# A minibinder against a nickel superoxide dismutase maturation protease

The target is the nickel-type superoxide dismutase maturation protease of Actinomycetota, or possibly one domain of it. Its binding site consists mostly of β-strands rich in aliphatic and aromatic side chains, bordered by polar and charged loops.

Target sequence: MAVAIEGASMEPTYRDGDWLIVARGGSHKPDDCVVIERQERPGIYLIKRLIRIDGAKYWVEGDNKTASTDSRQWGALERNEIIGKVLFRYKKAR

Starting binder, 82 residues: QPFPLSSVVYARAGGPGKRGPIPLIILDAEDARRLPREMKREIARSMRRFIRRLERELARTGSADVAEDIRETREILRGLEQ

This is the structural model for those sequences.
Amino acid sequence: MAVAIEGASMEPTYRDGDWLIVARGGSHKPDDCVVIERQERPGIYLIKRLIRIDGAKYWVEGDNKTASTDSRQWGALERNEIIGKVLFRYKKAR
Amino acid sequence: QPFPLSSVVYARAGGPGKRGPIPLIILDAEDARRLPREMKREIARSMRRFIRRLERELARTGSADVAEDIRETREILRGLEQ
């Protein structure tokens, strides 16, 4: 899978090697961690924090601001770019 | 192989390092039903613990958002228990 380099963007919350359980779809609210698939990059999944919802637009940012490319560069996302929300970490990185 | 491919998606968290992917197990109730039996048991155990944390938060706060999270999570758990 070809992916953008985002390895530290959710540190310290999540890091490389964590296994996450994600609810597909569902209701979304600020402070959720969401899985996104941008329309410009099909097949590439990223994890970001939902900062705010402005009407039908979803503003997302990585928890590690300096290591994240997110809505600060792309603008807000559409609803259909939000794939699901992270429920919990199933396995921790070693 | 231990995972069905349709249920596991890799997400990169990004950054300049050579960080590997973060495995995502993306589920609705139907996805959950189709997992291998051993995975269903392991994830269901973890999911029940998560639901208990949410239930304590609901009792403390009365939050409609937390109640909705519990309902959505229980639907997935129901798939795991089939």
């Amino acid at each position: 899978m070809a992916v953008a380099i985002e390895g530290a963007s959710m540190e310290p919350t999540y890091r490389d090697g964590d296994w996450l359980i994600v609810a597909r779809g569902g209701s979304h609210k600020p402070d959720d961690c969401v899985v996104i698939e941008r329309q410009e990059r099909p097949g590439i999944y990223l994890i970001k924090r939902l900062i705010r919802i402005d009407g039908a637009k979803y503003w997302v940012e990585g928890d590690n601001k300096t290591a994240s490319t997110d809505s600060r560069q792309w603008g807000a996302l559409e609803r259909n770019e939000i794939i699901g929300k992270v429920l919990f970490r199933y396995k921790k990185a070693r | 192989q231990p995972f069905p491919l349709s249920s596991v998606v890799y997400a990169r968290a990004g950054g300049p390092g050579k960080r590997g992917p973060i495995p995502l197990i993306i589920l609705d109730a139907e996805d959950a039903r189709r997992l291998p039996r051993e995975m269903k048991r392991e994830i269901a155990r973890s999911m029940r613990r998560f639901i208990r944390r949410l239930e304590r938060e609901l009792a403390r706060t009365g939050s409609a958002d937390v109640a909705e999270d519990i309902r959505e999570t229980r639907e997935i758990l129901r798939g795991l228990e089939q």

The binder's single strand, which includes I22 to L27, pairs with the target's backbone at L20, V22 and R24. Its third helix covers target I21, L87, F88 and Y90, and its fourth faces target S27, K29 and K85. All structures and binding outcomes here are computational estimates, and none has been measured.

Each mutant is built on the best design so far and compared with it. Substituted residues always belong to the binder, and their contact partners to the target.

## The binder's strand and neighboring loops

L27→T/I43→N is predicted to weaken binding greatly. Originally, L27 hydrogen-bonds through its backbone to target V22 and R24, while I43 rests against I21 and Y90. The mutant cannot be placed reliably on the target. Both substitutions add polarity, which may undermine hydrophobic packing, but their effects cannot be separated.

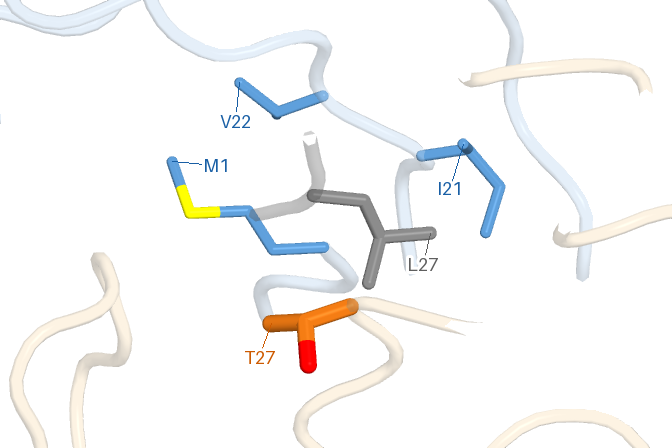
L27→T near target M1, I21 and V22, with the old side chain in gray, the new one in orange and target residues in blue. In every panel, a dashed line is a polar contact in that particular model; the text counts only contacts that most of the models share.

F3→I/I22→T gives a predicted loss. F3 touches target W19, whereas isoleucine finds no lasting partner. I22 lies among target R15, D18, L20 and I47; threonine keeps D18 and L20 and hydrogen-bonds to the G17 backbone as the binder shifts. That bond apparently does not repay the lost nonpolar contact.

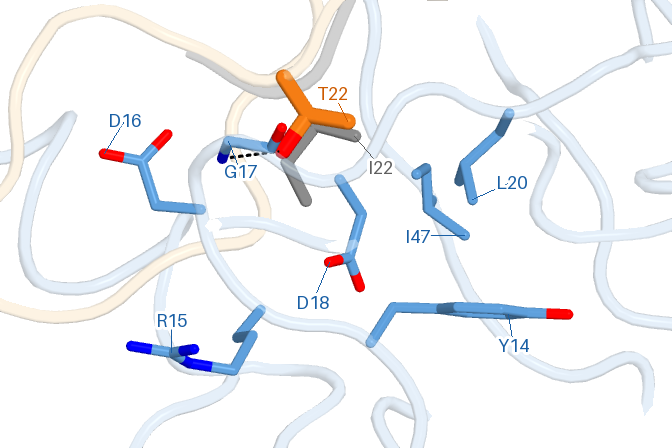
I22→T with target R15, G17, D18, L20 and I47.

R19→L/I25→V is predicted to be deleterious. Leucine trades the arginine's glancing contact with target D16 for one with G7. Valine preserves the backbone bonds to target L20 and V22 and still meets W19 and I21, but no longer reaches Y90. Either substitution could be responsible.

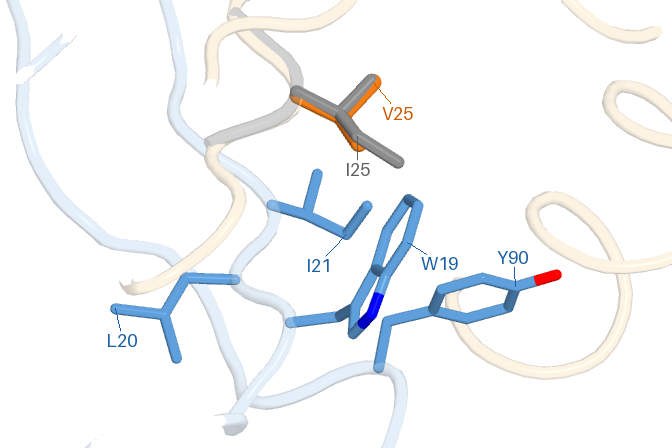
I25→V with target W19, L20, I21 and Y90.

F3→R/L27→Q brings a large predicted loss. No dependable complex emerges, so the fate of the F3 contact with target W19 and the L27 backbone pairing is unknown. Glutamine can make the same backbone bonds as leucine, so any harm at position 27 presumably comes through the side chain.

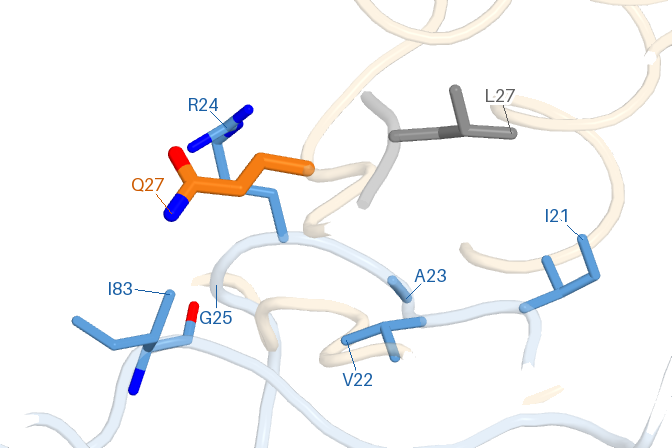
L27→Q, overlaid on the earlier pose, near target V22, A23 and R24.

With A13→R/I26→T, binding is predicted to weaken sharply. A13 sits against target G7, and I26 against V22 and R24, but the mutant's position is uncertain. Arginine may be too bulky for the first site, or threonine too polar for the second.

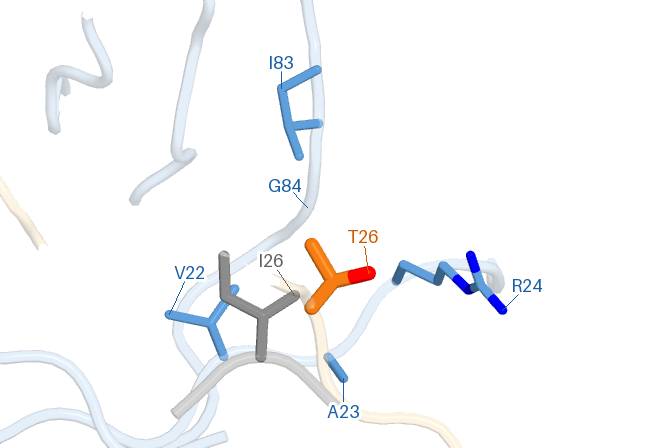
I26→T with target V22, A23 and R24.

F3→Y/L27→S is predicted to be strongly deleterious, and leaves no trustworthy arrangement to inspect. Tyrosine retains the ring that meets target W19, whereas serine removes most of the leucine side chain. Suspicion falls on the more drastic change at position 27, without proof.

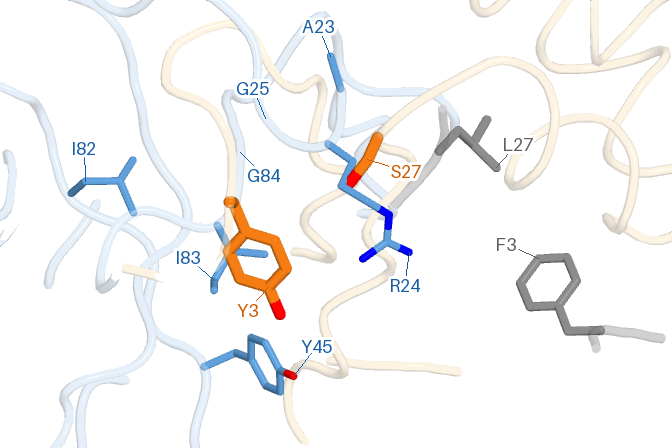
F3→Y/L27→S, overlaid on the earlier pose, with target A23, R24, Y45 and I83.

For P23→K/L27→D, the predicted loss is large, and the binding mode is unresolved. P23 normally touches target W19 and pairs with the L20 backbone; now charges occupy both this position and the strand's end. Every polar replacement of L27 has accompanied a severe predicted loss, suggesting that leucine supports the strand, although none was tried alone.

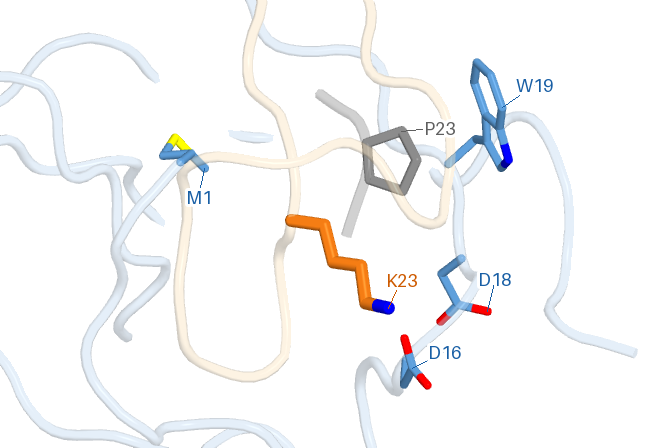
P23→K, overlaid on the earlier pose, near target D16, D18 and W19.

## The helices and the aromatic patch

S46→Q/D69→R is predicted to strengthen binding, and this mutant becomes the best design so far. Serine touches only target F88; the longer glutamine also reaches Y90 and hydrogen-bonds to its backbone, while binder E42 loses its bond to Y90. Position 69 exchanges salt bridges with target K29 and K85 for one with D32, and binder E68 gains a hydrogen bond to target S27. The added reach may outweigh placing arginine beside the positive K85, but neither substitution can be credited alone.

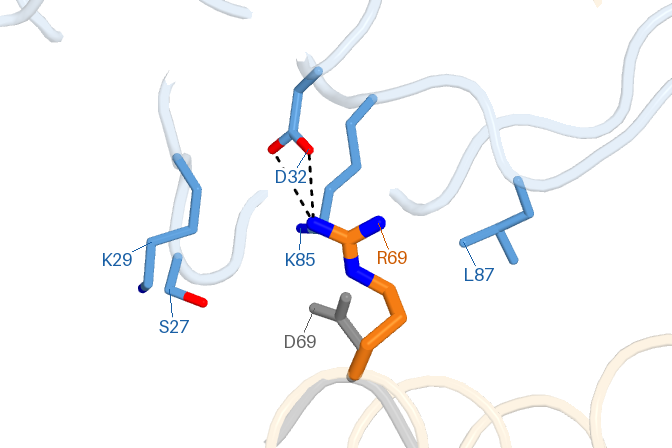
D69→R with target K29, D32 and K85.

D31→Q/Q46→F is predicted to weaken binding. The D31 salt bridge to target R24 becomes a plain hydrogen bond. Phenylalanine still contacts target F88 and Y90 but cannot hydrogen-bond to the Y90 backbone, although binder E42 recovers its bond to that residue. Nonpolar bulk seems a poor exchange for these polar interactions.

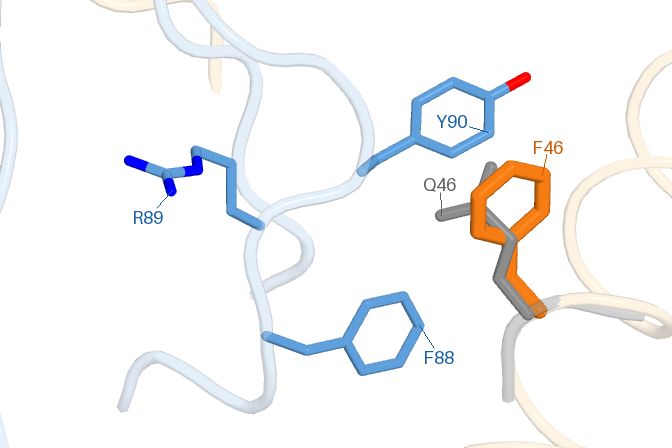
Q46→F with target F88, R89 and Y90.

## The center of the strand and its flanks

L24→M/E72→D produces a large predicted loss. Methionine keeps target L20 and I47 and adds V3, but gives up V22 and V35. Aspartate retains the salt bridge to target K85 yet loses the hydrogen bonds to S27, probably because it is shorter. Even conservative substitutions can alter which partners are within reach.

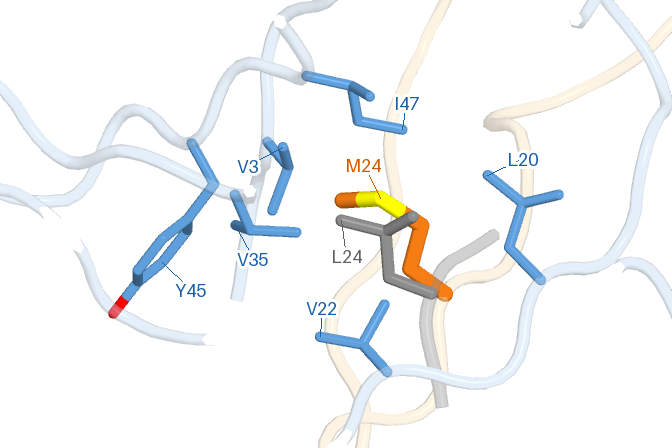
L24→M with target V3, L20, V22, V35 and I47.

G17→N/P23→V yields a predicted gain and is carried forward into the best design so far. Binder position 17 has no persistent contact before or after. Valine keeps the contact with target W19 and pairs with the backbone of D18 as well as L20, plausibly because it has the amide hydrogen that proline lacks. The binder also shifts: its P2 meets target Y45 and its F3 pairs with target A2, while its I22 loses a backbone bond to target A4. The benefit may therefore be spread across the interface.

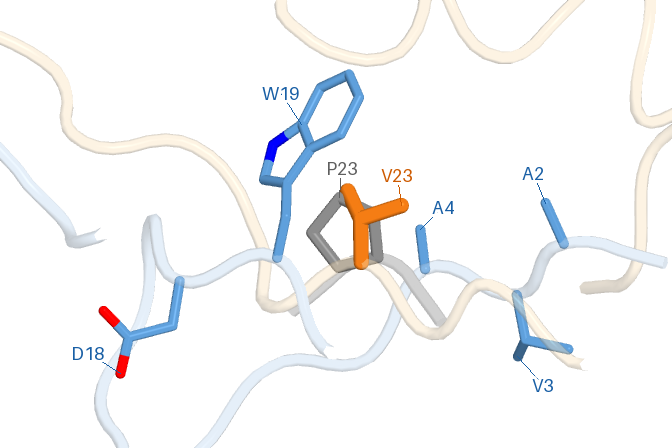
P23→V with target A2, V3, A4, D18 and W19.

## The binder's amino-terminal segment and helical contacts

P2→I/F50→H is predicted to be deleterious. Isoleucine retains target Y45 and adds V3. Histidine keeps target F88 but replaces the phenylalanine's nonpolar contact with L87 by a hydrogen bond to its backbone. A polar ring may suit this hydrophobic patch less well.

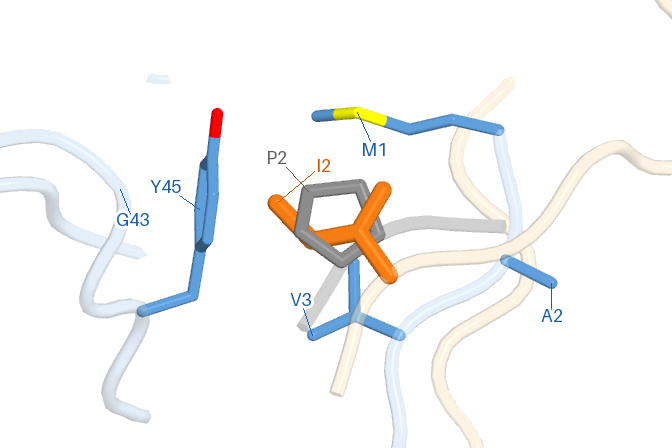
P2→I with target V3 and Y45.

R12→Q/F50→H also gives a predicted loss. Glutamine stays against target W19 and removes a positive charge near K91 and R94, which should ease repulsion. Histidine makes the same exchange at target L87 as before, making F50→H the likelier cause in both mutants.

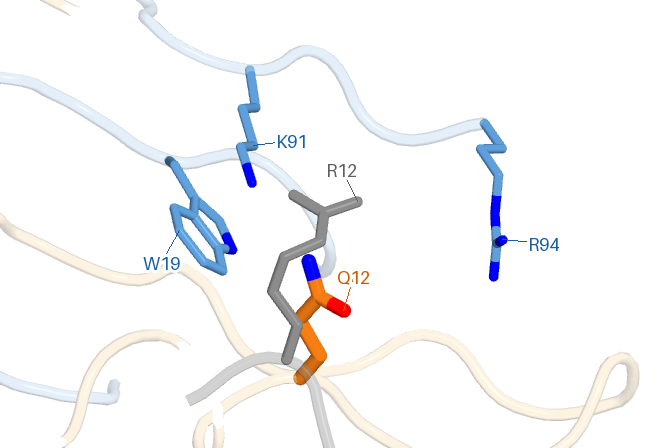
R12→Q with target W19, K91 and R94.

R53→M/E72→L is predicted to weaken binding. Methionine loses the arginine's marginal contact with target F88. Leucine touches target K85 but forfeits both the salt bridge to it and the hydrogen bonds to S27. The loss of these polar interactions is the more plausible explanation.

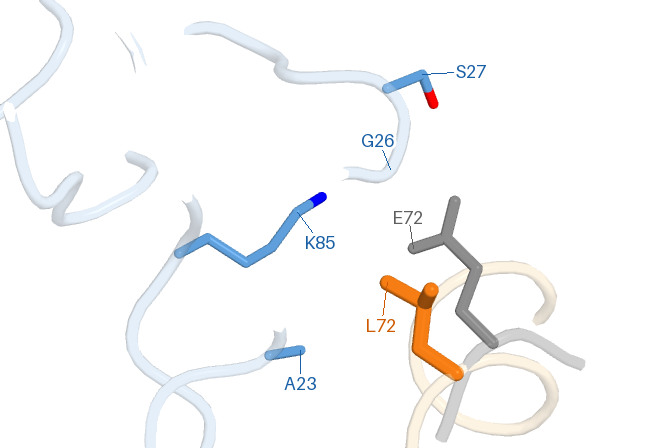
E72→L with target G26, S27 and K85.

## The aliphatic pocket and adjacent surfaces

L24→I/Q46→S leads to a large predicted loss. Isoleucine keeps the backbone bond to target V3 and contacts with I5, V22 and V35, but its side chain leaves V3 and L20 for I47. Serine still touches target F88 and Y90, yet lacks the glutamine's hydrogen bond to the Y90 backbone.

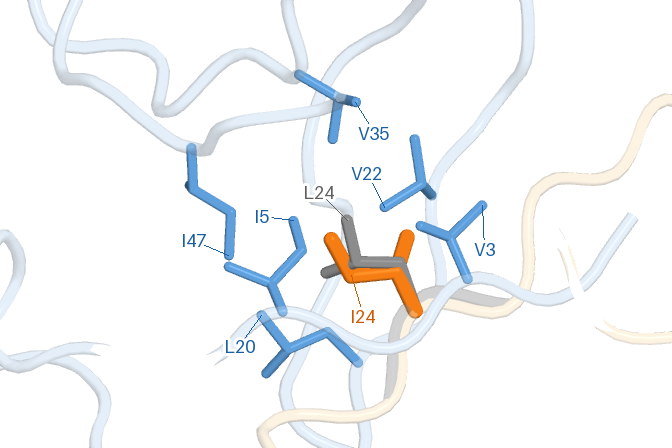
L24→I with target V3, I5, L20, V22, V35 and I47.

L24→I/I43→M is predicted to weaken binding substantially. Position 24 rearranges in the same way, and methionine meets target I21 and Y90 just as I43 does, though binder E42 loses its hydrogen bond to Y90. These contacts do not readily explain so large an effect.

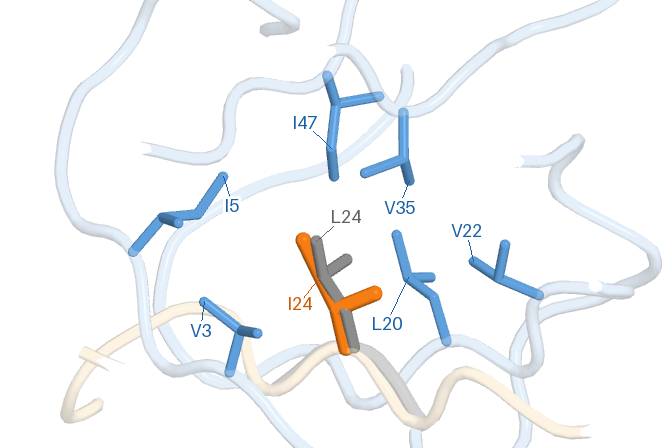
L24→I among target V3, I5, L20, V22, V35 and I47.

L24→I/I25→L is predicted to be roughly neutral and is not retained. I24 repeats its altered contacts. L25 preserves the backbone pairing and touches target I21, but leaves W19 and Y90, so those contacts appear dispensable here. Unless I25→L compensates for L24→I, this points to Q46→S and I43→M as the main liabilities in the preceding mutants.

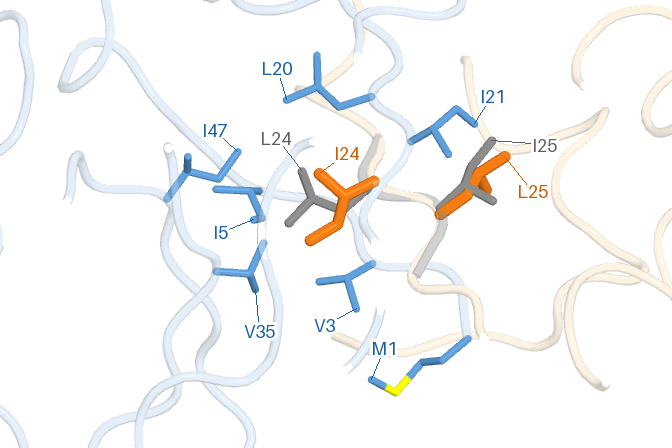
L24→I/I25→L with target V3, I5, L20, I21, V35 and I47.

## The polar rim

E68→Q/E72→R is predicted to be strongly deleterious. Both glutamates contact target S27, and E72 also forms the salt bridge to K85. The mutant has no credible placement, perhaps because it removes negative charge and sets another arginine against a lysine-bearing surface.

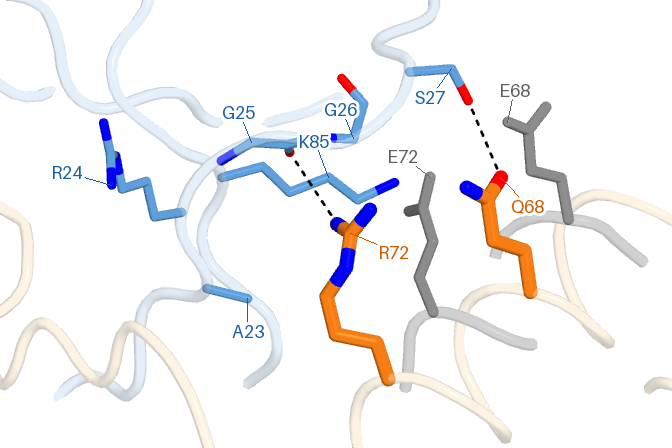
E68→Q/E72→R, with target G26, S27 and K85.

## What the target asks of a binder

The best design overall carries G17→N/P23→V/S46→Q/D69→R. It has a confidently modelled interface and is predicted to bind more strongly than the starting design.

Final sequence: QPFPLSSVVYARAGGPNKRGPIVLIILDAEDARRLPREMKREIARQMRRFIRRLERELARTGSADVAERIRETREILRGLEQ

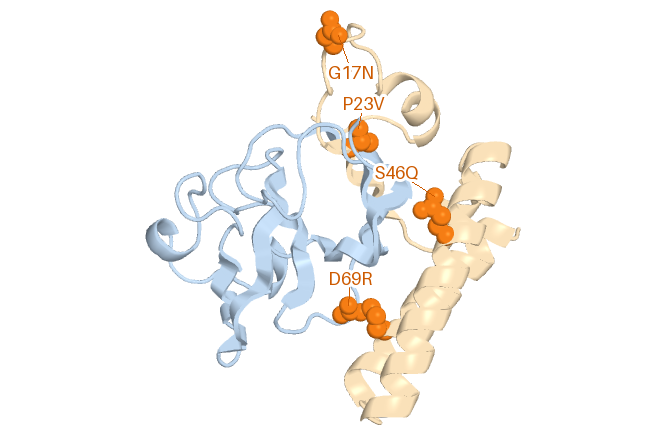
The final complex, with the target in pale blue, the binder in pale orange and the substituted side chains as orange spheres.

Because substitutions came in pairs, preferences at single positions remain inferences. The predictions favor a hydrophobic binder strand paired with the target's backbone from D18 to R24. It has isoleucine at 22 and 26, valine at 23 to offer an amide hydrogen, and leucine at 27. Binder L24 fits among target V3, I5, L20, V22 and V35, with I25 beside it, although swapping those two side chains is tolerated.

Over target I21, L87, F88 and Y90, the predictions favor binder I43 and F50, with Q46 reaching the Y90 backbone. At the rim, they favor binder D31 opposite target R24, and binder E72 bridging target S27 and K85. Binder R69 is accommodated beside target D32.

They disfavor polar replacements at binder positions 22, 26 and 27, asparagine or methionine at 43, histidine at 50, loss of the glutamine at 46, and shortening, neutralizing or reversing the charged side chain at 72.